Scientist: Our target is RlpA, an endolytic peptidoglycan transglycosylase from Hyphomicrobiales. Its sequence, possibly a single domain, is: MGHRLNAAAAMIAASLAFTFSTGTASAQCGAASWYALTSKTASGERMNPAAMTAAHRSLPFGTKIKVVNKANGKSVVVRINDRGPFAKGRVLDLSKAAAQQLGFIRSGHTPVCIDRLS

The binder is a nanobody, numbered sequentially along the chain, and it starts as: EVQLLESGGGEVQPGGSLRLSCAASGFTFSSASMSWYRQAPGKQREWVSEINSDGSTYEAESVKGRFTISRDNAKNTLYLQMSSLRAEDTAVYYCAKEDEGGRSTAPAHWGQGTLVTVKP

The two are predicted to dock like this:
Amino acid sequence: MGHRLNAAAAMIAASLAFTFSTGTASAQCGAASWYALTSKTASGERMNPAAMTAAHRSLPFGTKIKVVNKANGKSVVVRINDRGPFAKGRVLDLSKAAAQQLGFIRSGHTPVCIDRLS
Amino acid sequence: EVQLLESGGGEVQPGGSLRLSCAASGFTFSSASMSWYRQAPGKQREWVSEINSDGSTYEAESVKGRFTISRDNAKNTLYLQMSSLRAEDTAVYYCAKEDEGGRSTAPAHWGQGTLVTVKP
Repeated sequence: MGHRLNAAAAMIAASLAFTFSTGTASAQCGAASWYALTSKTASGERMNPAAMTAAHRSLPFGTKIKVVNKANGKSVVVRINDRGPFAKGRVLDLSKAAAQQLGFIRSGHTPVCIDRLS
Repeated sequence: EVQLLESGGGEVQPGGSLRLSCAASGFTFSSASMSWYRQAPGKQREWVSEINSDGSTYEAESVKGRFTISRDNAKNTLYLQMSSLRAEDTAVYYCAKEDEGGRSTAPAHWGQGTLVTVKP
């Protein structure tokens, strides 16, 4: 007298692979502001408020980054051509053209996250 | 105290021209960078053009070749010569003194604005 039916299913243990994509690049987040002046930048270029450029503390000149405005979800791509900002909590200073596309000219600042593209 | 007073706005037809003026006082005008900004109804304020103390000028792409910024340091006056006006140029135009210390979080001083209307 046997108990129980047994389905001998070899269940798959699909141990599988969740390749969690742990991207090695970290997004940097913080406040951004924008420039008023057109003096010579640290890269030697003159600041051009109409160009899509930014200042960053340490990224190499010529690096392209994607900048997302966390307040409204807009994004742009800018090239690093200058150094700074050096104020705590600020991670990026943008050209006027970039700030205009991100939609924060009047406020003068916005929370951003940045991702290196190159 | 910094004071900026725009004038010269009005109604024009498409393709027309206007000259805006901004009378400035309360600071050393000849050493300041100055800009025009504009804001259309329901839109965000946008930068239009900038002139530095050394006379270098810059234009937003949307107005390039149509608008010319200039200054008269003897009269403490900023100008915007607008030509080839289009319906999308309809806005309140603001004179602004830029922050001389470099990296501003906003322009420190704005005028009250002058309305430009380009009739369809």

Where does it sit?

Colleague: On a site that spans the target's strand residues Trp34 and Asp93, helical residues including Lys96, and loops carrying Ala36, Thr38, Arg46 and Asp82. All structures and outcomes here are computed, and none is confirmed by experiment.

Scientist: In the binder's CDR3, Glu98 forms a salt bridge with target Lys96 and rests against Ala36, while Ser104 grazes target Ser33, Trp34 and Gly108. How do you rate arginine in place of Glu98 with methionine in place of Ser104?

Colleague: Very harmful, the prediction says. No reliable binding arrangement emerges. Arginine would put a positive charge beside the lysine, a plausible cause, though the two swaps aren't separated.

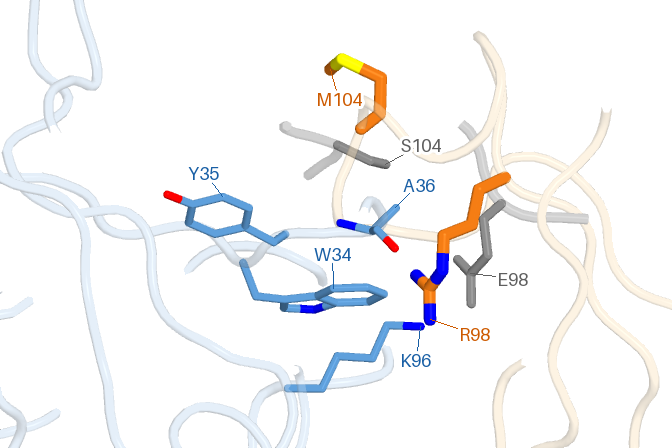
Arg98 and Met104, overlaid on the earlier pose near target Trp34, Ala36 and Lys96, with old side chains gray, new ones orange and target residues blue. Only one of the repeated predictions is pictured each time, with dashes for its possible hydrogen bonds; the description keeps to bonds found in a majority of the models.

Scientist: Would glutamine in place of Glu98 alone, at that same salt bridge, be a gain or a loss?

Colleague: A large predicted loss, with the nanobody's placement uncertain. Glutamine keeps roughly the same shape and can still hydrogen bond, which suggests that the negative charge is what counts.

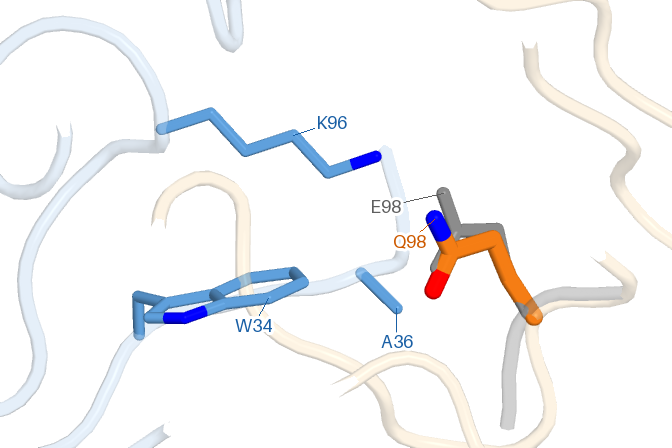
Gln98, overlaid on the earlier pose near target Trp34, Ala36 and Lys96.

Scientist: Tyr58 in CDR2 lies against target Thr38, Asn48 and Pro49. Does threonine in its place make a better binder?

Colleague: No, a far worse one in the prediction, which finds no convincing complex. Threonine is probably too short to cover the loop surface that the aromatic ring spans.

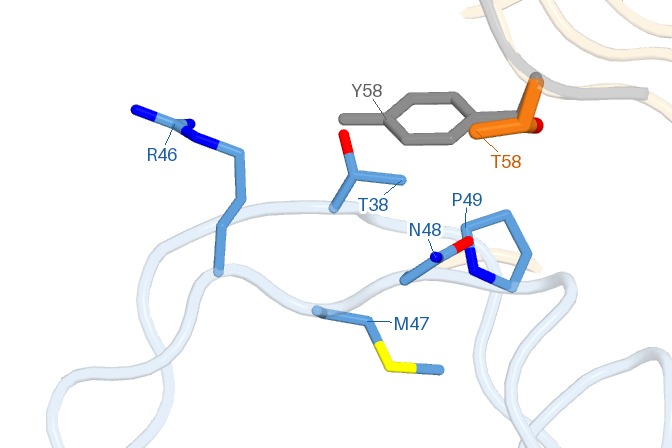
Thr58, overlaid on the earlier pose near target Thr38, Asn48 and Pro49.

Scientist: Glu50 in CDR2 also forms a salt bridge with target Lys96. How do you rate tryptophan in its place?

Colleague: Most likely very harmful, and its contacts can't be predicted reliably. The swap removes a charge partner for the lysine, and the bulky ring may also crowd it.

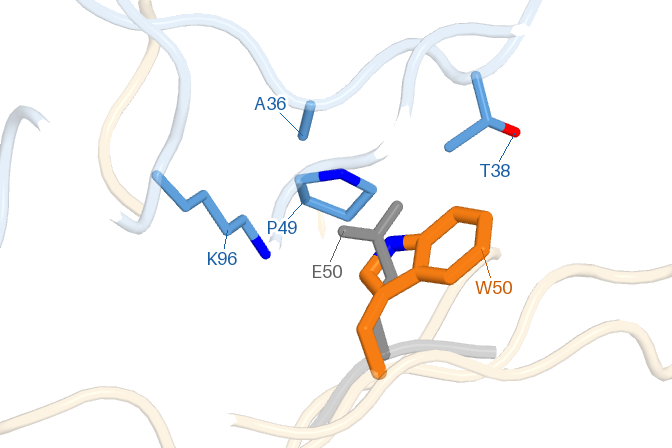
Tryptophan in place of Glu50, near target Ala36, Thr38, Pro49 and Lys96.

Scientist: Arg103 in CDR3 makes salt bridges to target Asp82 and Asp93, and hydrogen bonds to Tyr35 and the Arg83 backbone. Binder Pro107 leans on target Trp34. Would tyrosine in place of each be a gain or a loss?

Colleague: A predicted loss, leaving no trustworthy pose. Tyrosine cannot supply a positive charge to the two aspartates, which may explain it, but the ring at 107 could contribute.

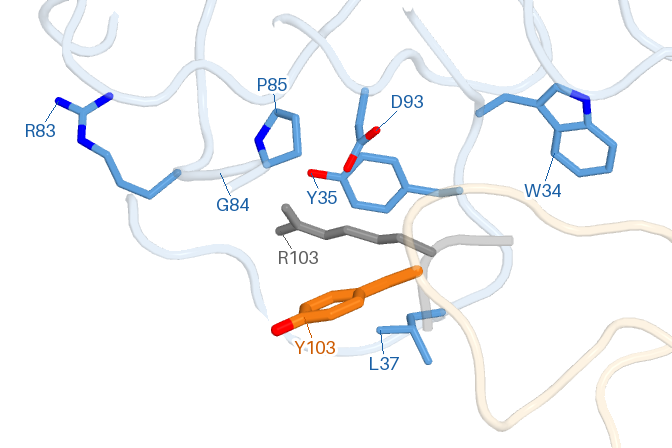
Tyrosine in place of Arg103, near target Tyr35, Arg83 and Asp93.

Scientist: Asn52 in CDR2 sits against target Thr38 and hydrogen bonds to it. Does alanine in its place make a better binder?

Colleague: Yes, it's predicted to, and this variant becomes the baseline. Ala52 hardly reaches Thr38. Binder Ser56 gains a hydrogen bond to target Arg46, while binder Gly102 loses its backbone bond to target Ala36. A smaller residue may let CDR2 settle more favorably, so a hydrogen bond isn't always worth keeping.

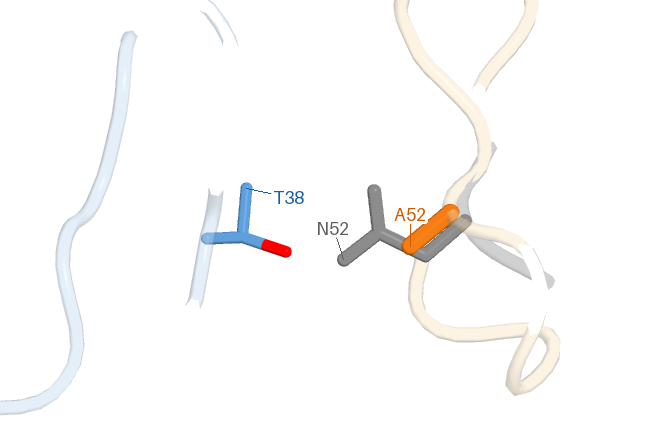
Alanine in place of Asn52, beside target Thr38.

Scientist: Binder Ala52 now skims target Thr38, and Asp99 in CDR3 skims target Leu37. How do you rate leucine in place of Ala52 with glutamate in place of Asp99?

Colleague: Very harmful, most likely, with no dependable complex predicted. Both swaps lengthen a side chain where room may be scarce, and either could be responsible.

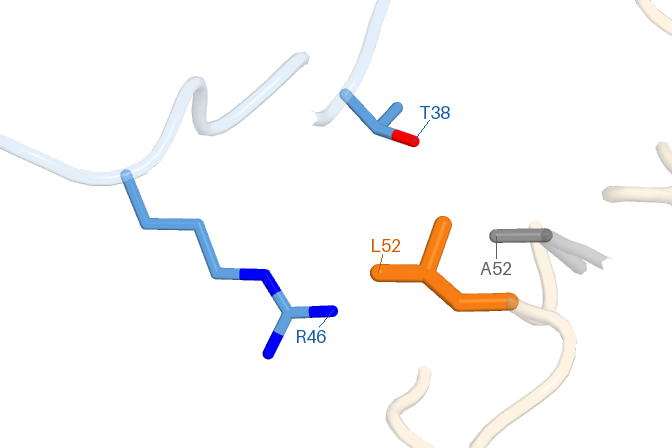
Leucine in place of Ala52, near target Thr38 and Arg46.

Scientist: Binder Ser56 has that hydrogen bond to target Arg46, and Ala106 in CDR3 lightly contacts target Trp34, Ile105, Arg106 and Gly108. Would aspartate in place of Ser56 with leucine in place of Ala106 be a gain or a loss?

Colleague: A large loss in modelled binding, and the pose becomes uncertain. Aspartate near an arginine looks attractive, but it could repel the binder's own Asp54, or the leucine might not fit. This pair can't distinguish those explanations.

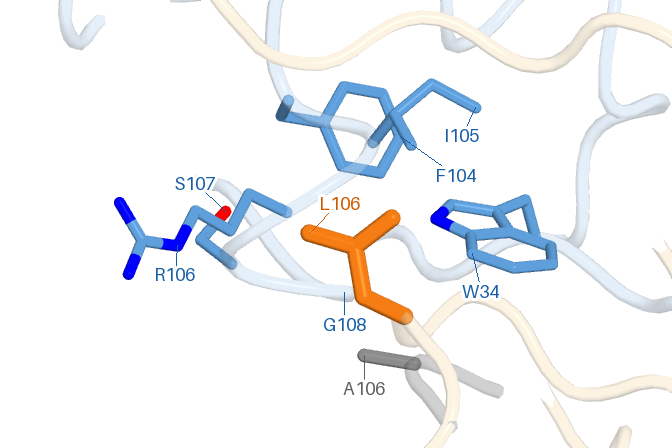
Leu106, overlaid on the earlier pose near target Trp34, Ile105, Arg106 and Gly108.

Scientist: Glu59 in CDR2 just reaches target Ala50, and binder Pro107 still leans on target Trp34. Does methionine in place of Glu59 with valine in place of Pro107 make a better binder?

Colleague: Yes, according to the prediction, and both join the baseline. Met59 stays at the fringe of Ala50, Val107 rests on Trp34, and binder Glu46 gains a hydrogen bond to target Gln100. The contacts at the swapped positions change too little to explain the gain or credit either swap.

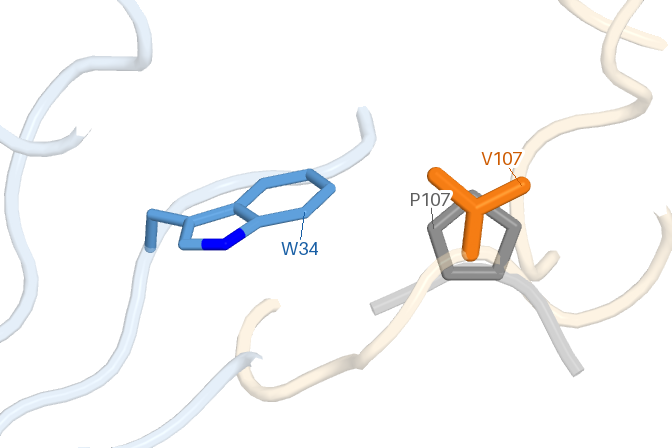
Valine in place of Pro107, beside target Trp34.

Scientist: Asp54 in CDR2 has a salt bridge with target Arg46. How do you rate glutamate in its place?

Colleague: Harmful to predicted binding. The salt bridge survives, but binder Ser56 loses its hydrogen bond to the same arginine. The extra methylene may disturb an arrangement that lets both residues reach it.

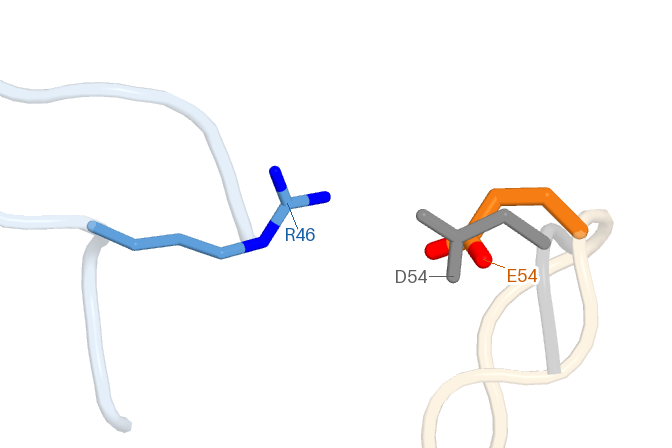
Glutamate in place of Asp54, beside target Arg46.

Scientist: Would tryptophan in place of binder Glu98, which contacts target Ala36 and Lys96, be a gain or a loss?

Colleague: A large computed loss, without a credible binding arrangement. Added hydrophobic surface apparently can't substitute for the charge pair.

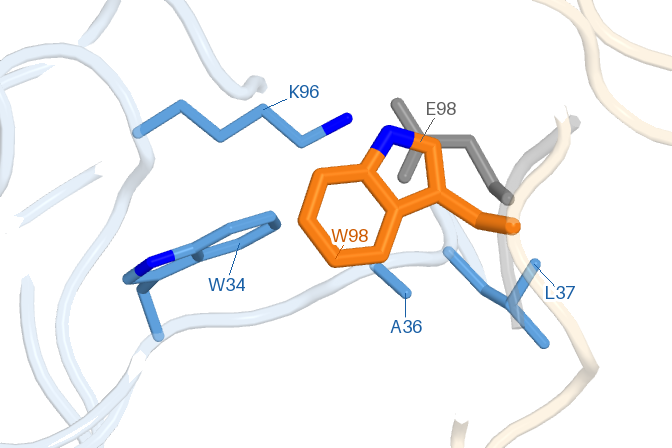
Trp98, overlaid on the earlier pose near target Trp34, Ala36 and Lys96.

Scientist: Thr105 in CDR3 rests against target Trp34. Does glycine in its place make a better binder?

Colleague: Yes, it's expected to, and the baseline takes it on. Gly105 forms a backbone-to-backbone hydrogen bond with Trp34, and the backbone of binder Arg103 gains one to target Ser33. Having no side chain and more backbone freedom probably lets the loop draw up to the target's strand.

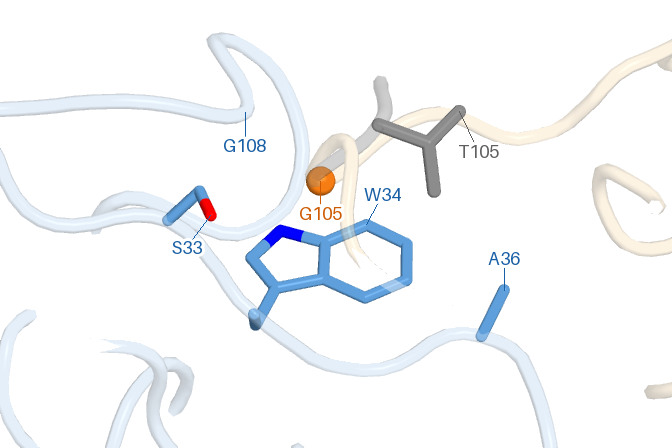
Glycine in place of Thr105, near target Ser33, Trp34 and Gly108.

Scientist: Binder Tyr58 covers its loop patch and now also hydrogen bonds to target Arg46, while binder Arg103 bridges target Asp82 and Asp93. How do you rate methionine in place of Tyr58 with glutamate in place of Arg103?

Colleague: Most likely very harmful, as no firm placement is predicted. Glutamate would face two like charges, and methionine lacks tyrosine's ring and hydroxyl. Either might be enough.

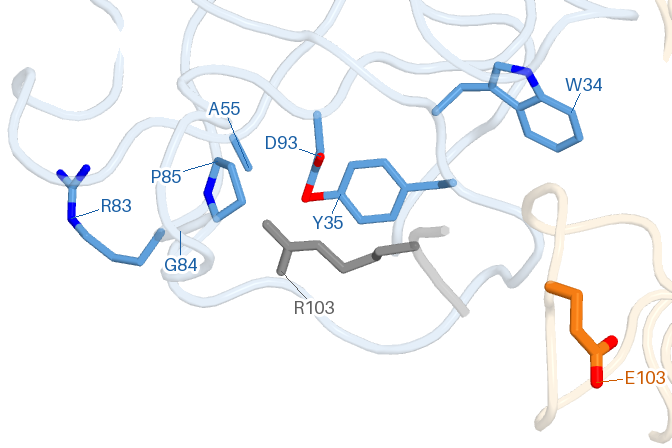
Glu103, overlaid on the earlier pose near target Tyr35, Arg83 and Asp93.

Scientist: Would phenylalanine in place of binder Glu98, the partner of target Lys96, be a gain or a loss?

Colleague: A large predicted loss, with the complex poorly defined. This ring is smaller than tryptophan's, but the missing carboxylate is again the likely problem.

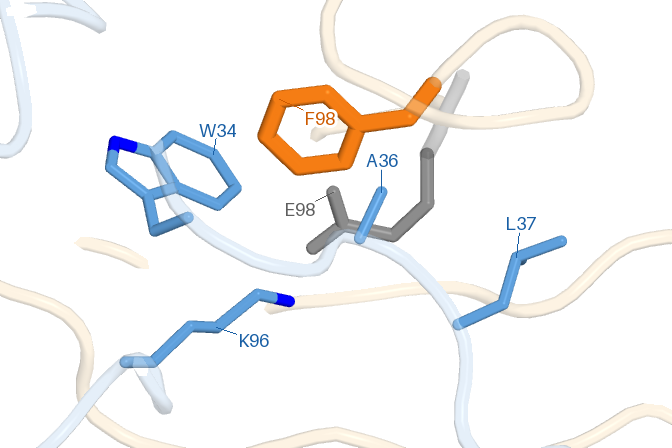
Phe98, overlaid on the earlier pose near target Trp34, Ala36 and Lys96.

Scientist: Binder Gly105 has its backbone bond to target Trp34. Does serine in its place make a better binder?

Colleague: No, a far worse one, as modelled. Serine contacts target Ser33 and Gly108 and hydrogen bonds to the Gly108 backbone, but the Trp34 bond goes. So do the backbone bonds from binder Arg103 to target Ser33 and from binder Gly102 to target Ala36, the latter having returned in this baseline. Even a small side chain seems to displace the loop.

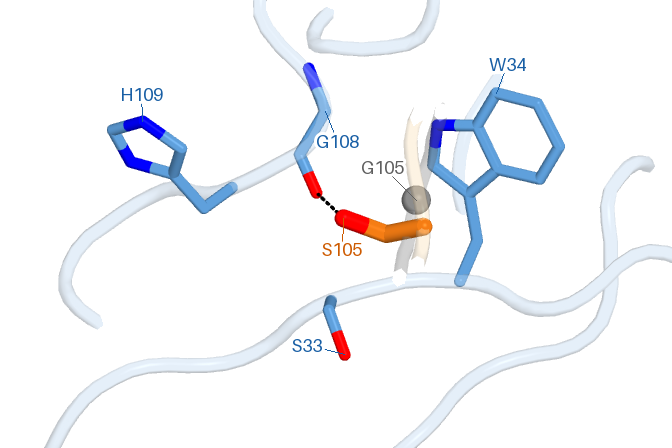
Serine in place of Gly105, near target Ser33, Trp34 and Gly108.

Scientist: Binder Glu98 pairs with target Lys96, and binder Asp99 brushes target Ala36 and Leu37. How do you rate phenylalanine in place of Glu98 with tryptophan in place of Asp99?

Colleague: Very harmful to expected binding, with no reliable contacts to describe. Phenylalanine alone already does badly, and tryptophan doesn't rescue it.

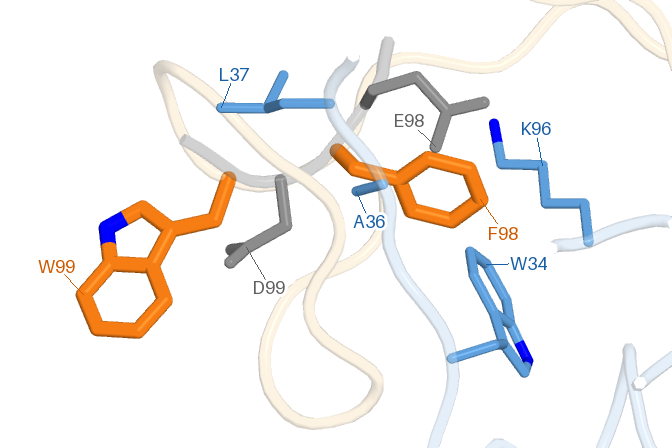
Phe98 and Trp99, overlaid on the earlier pose near target Ala36, Leu37 and Lys96.

Scientist: Ser35 in CDR1 now only grazes target Lys96, and binder Gly102 has its backbone bond to target Ala36. Would tyrosine in place of Ser35 with histidine in place of Gly102 be a gain or a loss?

Colleague: A large loss in the prediction, which leaves the pose in doubt. Tyrosine might crowd the lysine, or histidine might distort CDR3, but neither swap appears alone.

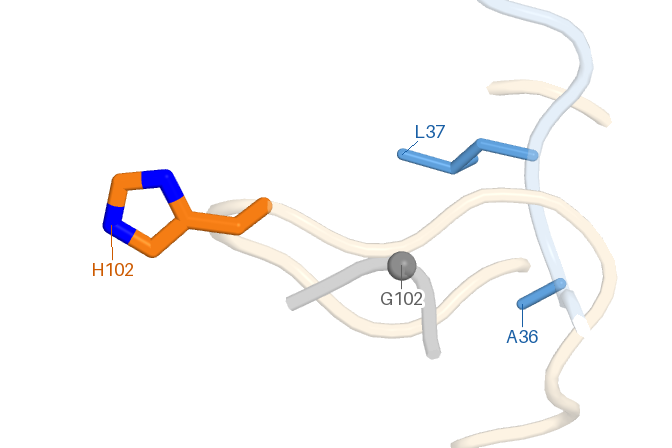
His102, overlaid on the earlier pose near target Ala36 and Leu37.

Scientist: The binder's own Ser33, in CDR1, lightly touches target Leu37, as binder Met59 does target Ala50. Does alanine in place of Ser33 with tyrosine in place of Met59 make a better binder?

Colleague: No, it's predicted to be about the same, so the baseline stays. Both contacts remain marginal, suggesting tolerant positions, though opposing effects could cancel.

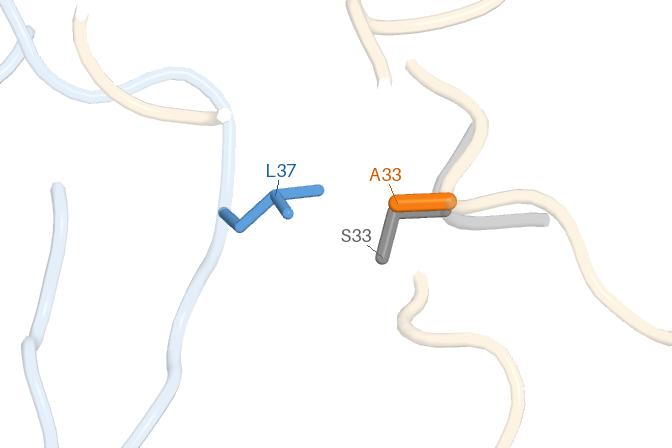
Alanine in place of binder Ser33, beside target Leu37.

Scientist: Which design comes out best overall?

Colleague: The one carrying Ala52, Met59, Gly105 and Val107. Its interface is confidently modelled, and its predicted binding is far better than the starting design's. Its sequence is: EVQLLESGGGEVQPGGSLRLSCAASGFTFSSASMSWYRQAPGKQREWVSEIASDGSTYMAESVKGRFTISRDNAKNTLYLQMSSLRAEDTAVYYCAKEDEGGRSGAVAHWGQGTLVTVKP

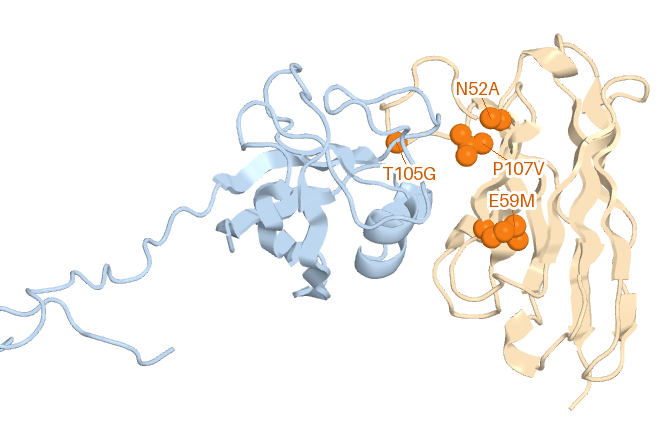
The whole final complex, with the target pale blue, the binder pale orange and side chains that differ from the start as orange spheres.

Scientist: So what does this target want from a binder?

Colleague: The predictions favor matched charges: binder Glu50 and Glu98 around target Lys96, binder Arg103 at target Asp82 and Asp93, and the binder's short Asp54, alongside Ser56, at target Arg46. They favor tyrosine at binder position 58, over target Thr38, Asn48 and Pro49. Framework Tyr37 and Trp47 also contact target Lys96, though no variant tests them.

They also favor small residues where the chains come close: alanine at binder position 52, glycine at 105 and, less certainly, glycine at 102, with both glycines bonding backbone to backbone. The things to avoid are removing the acids around the lysine, shrinking Tyr58, lengthening Asp54 and putting a side chain at binder position 105.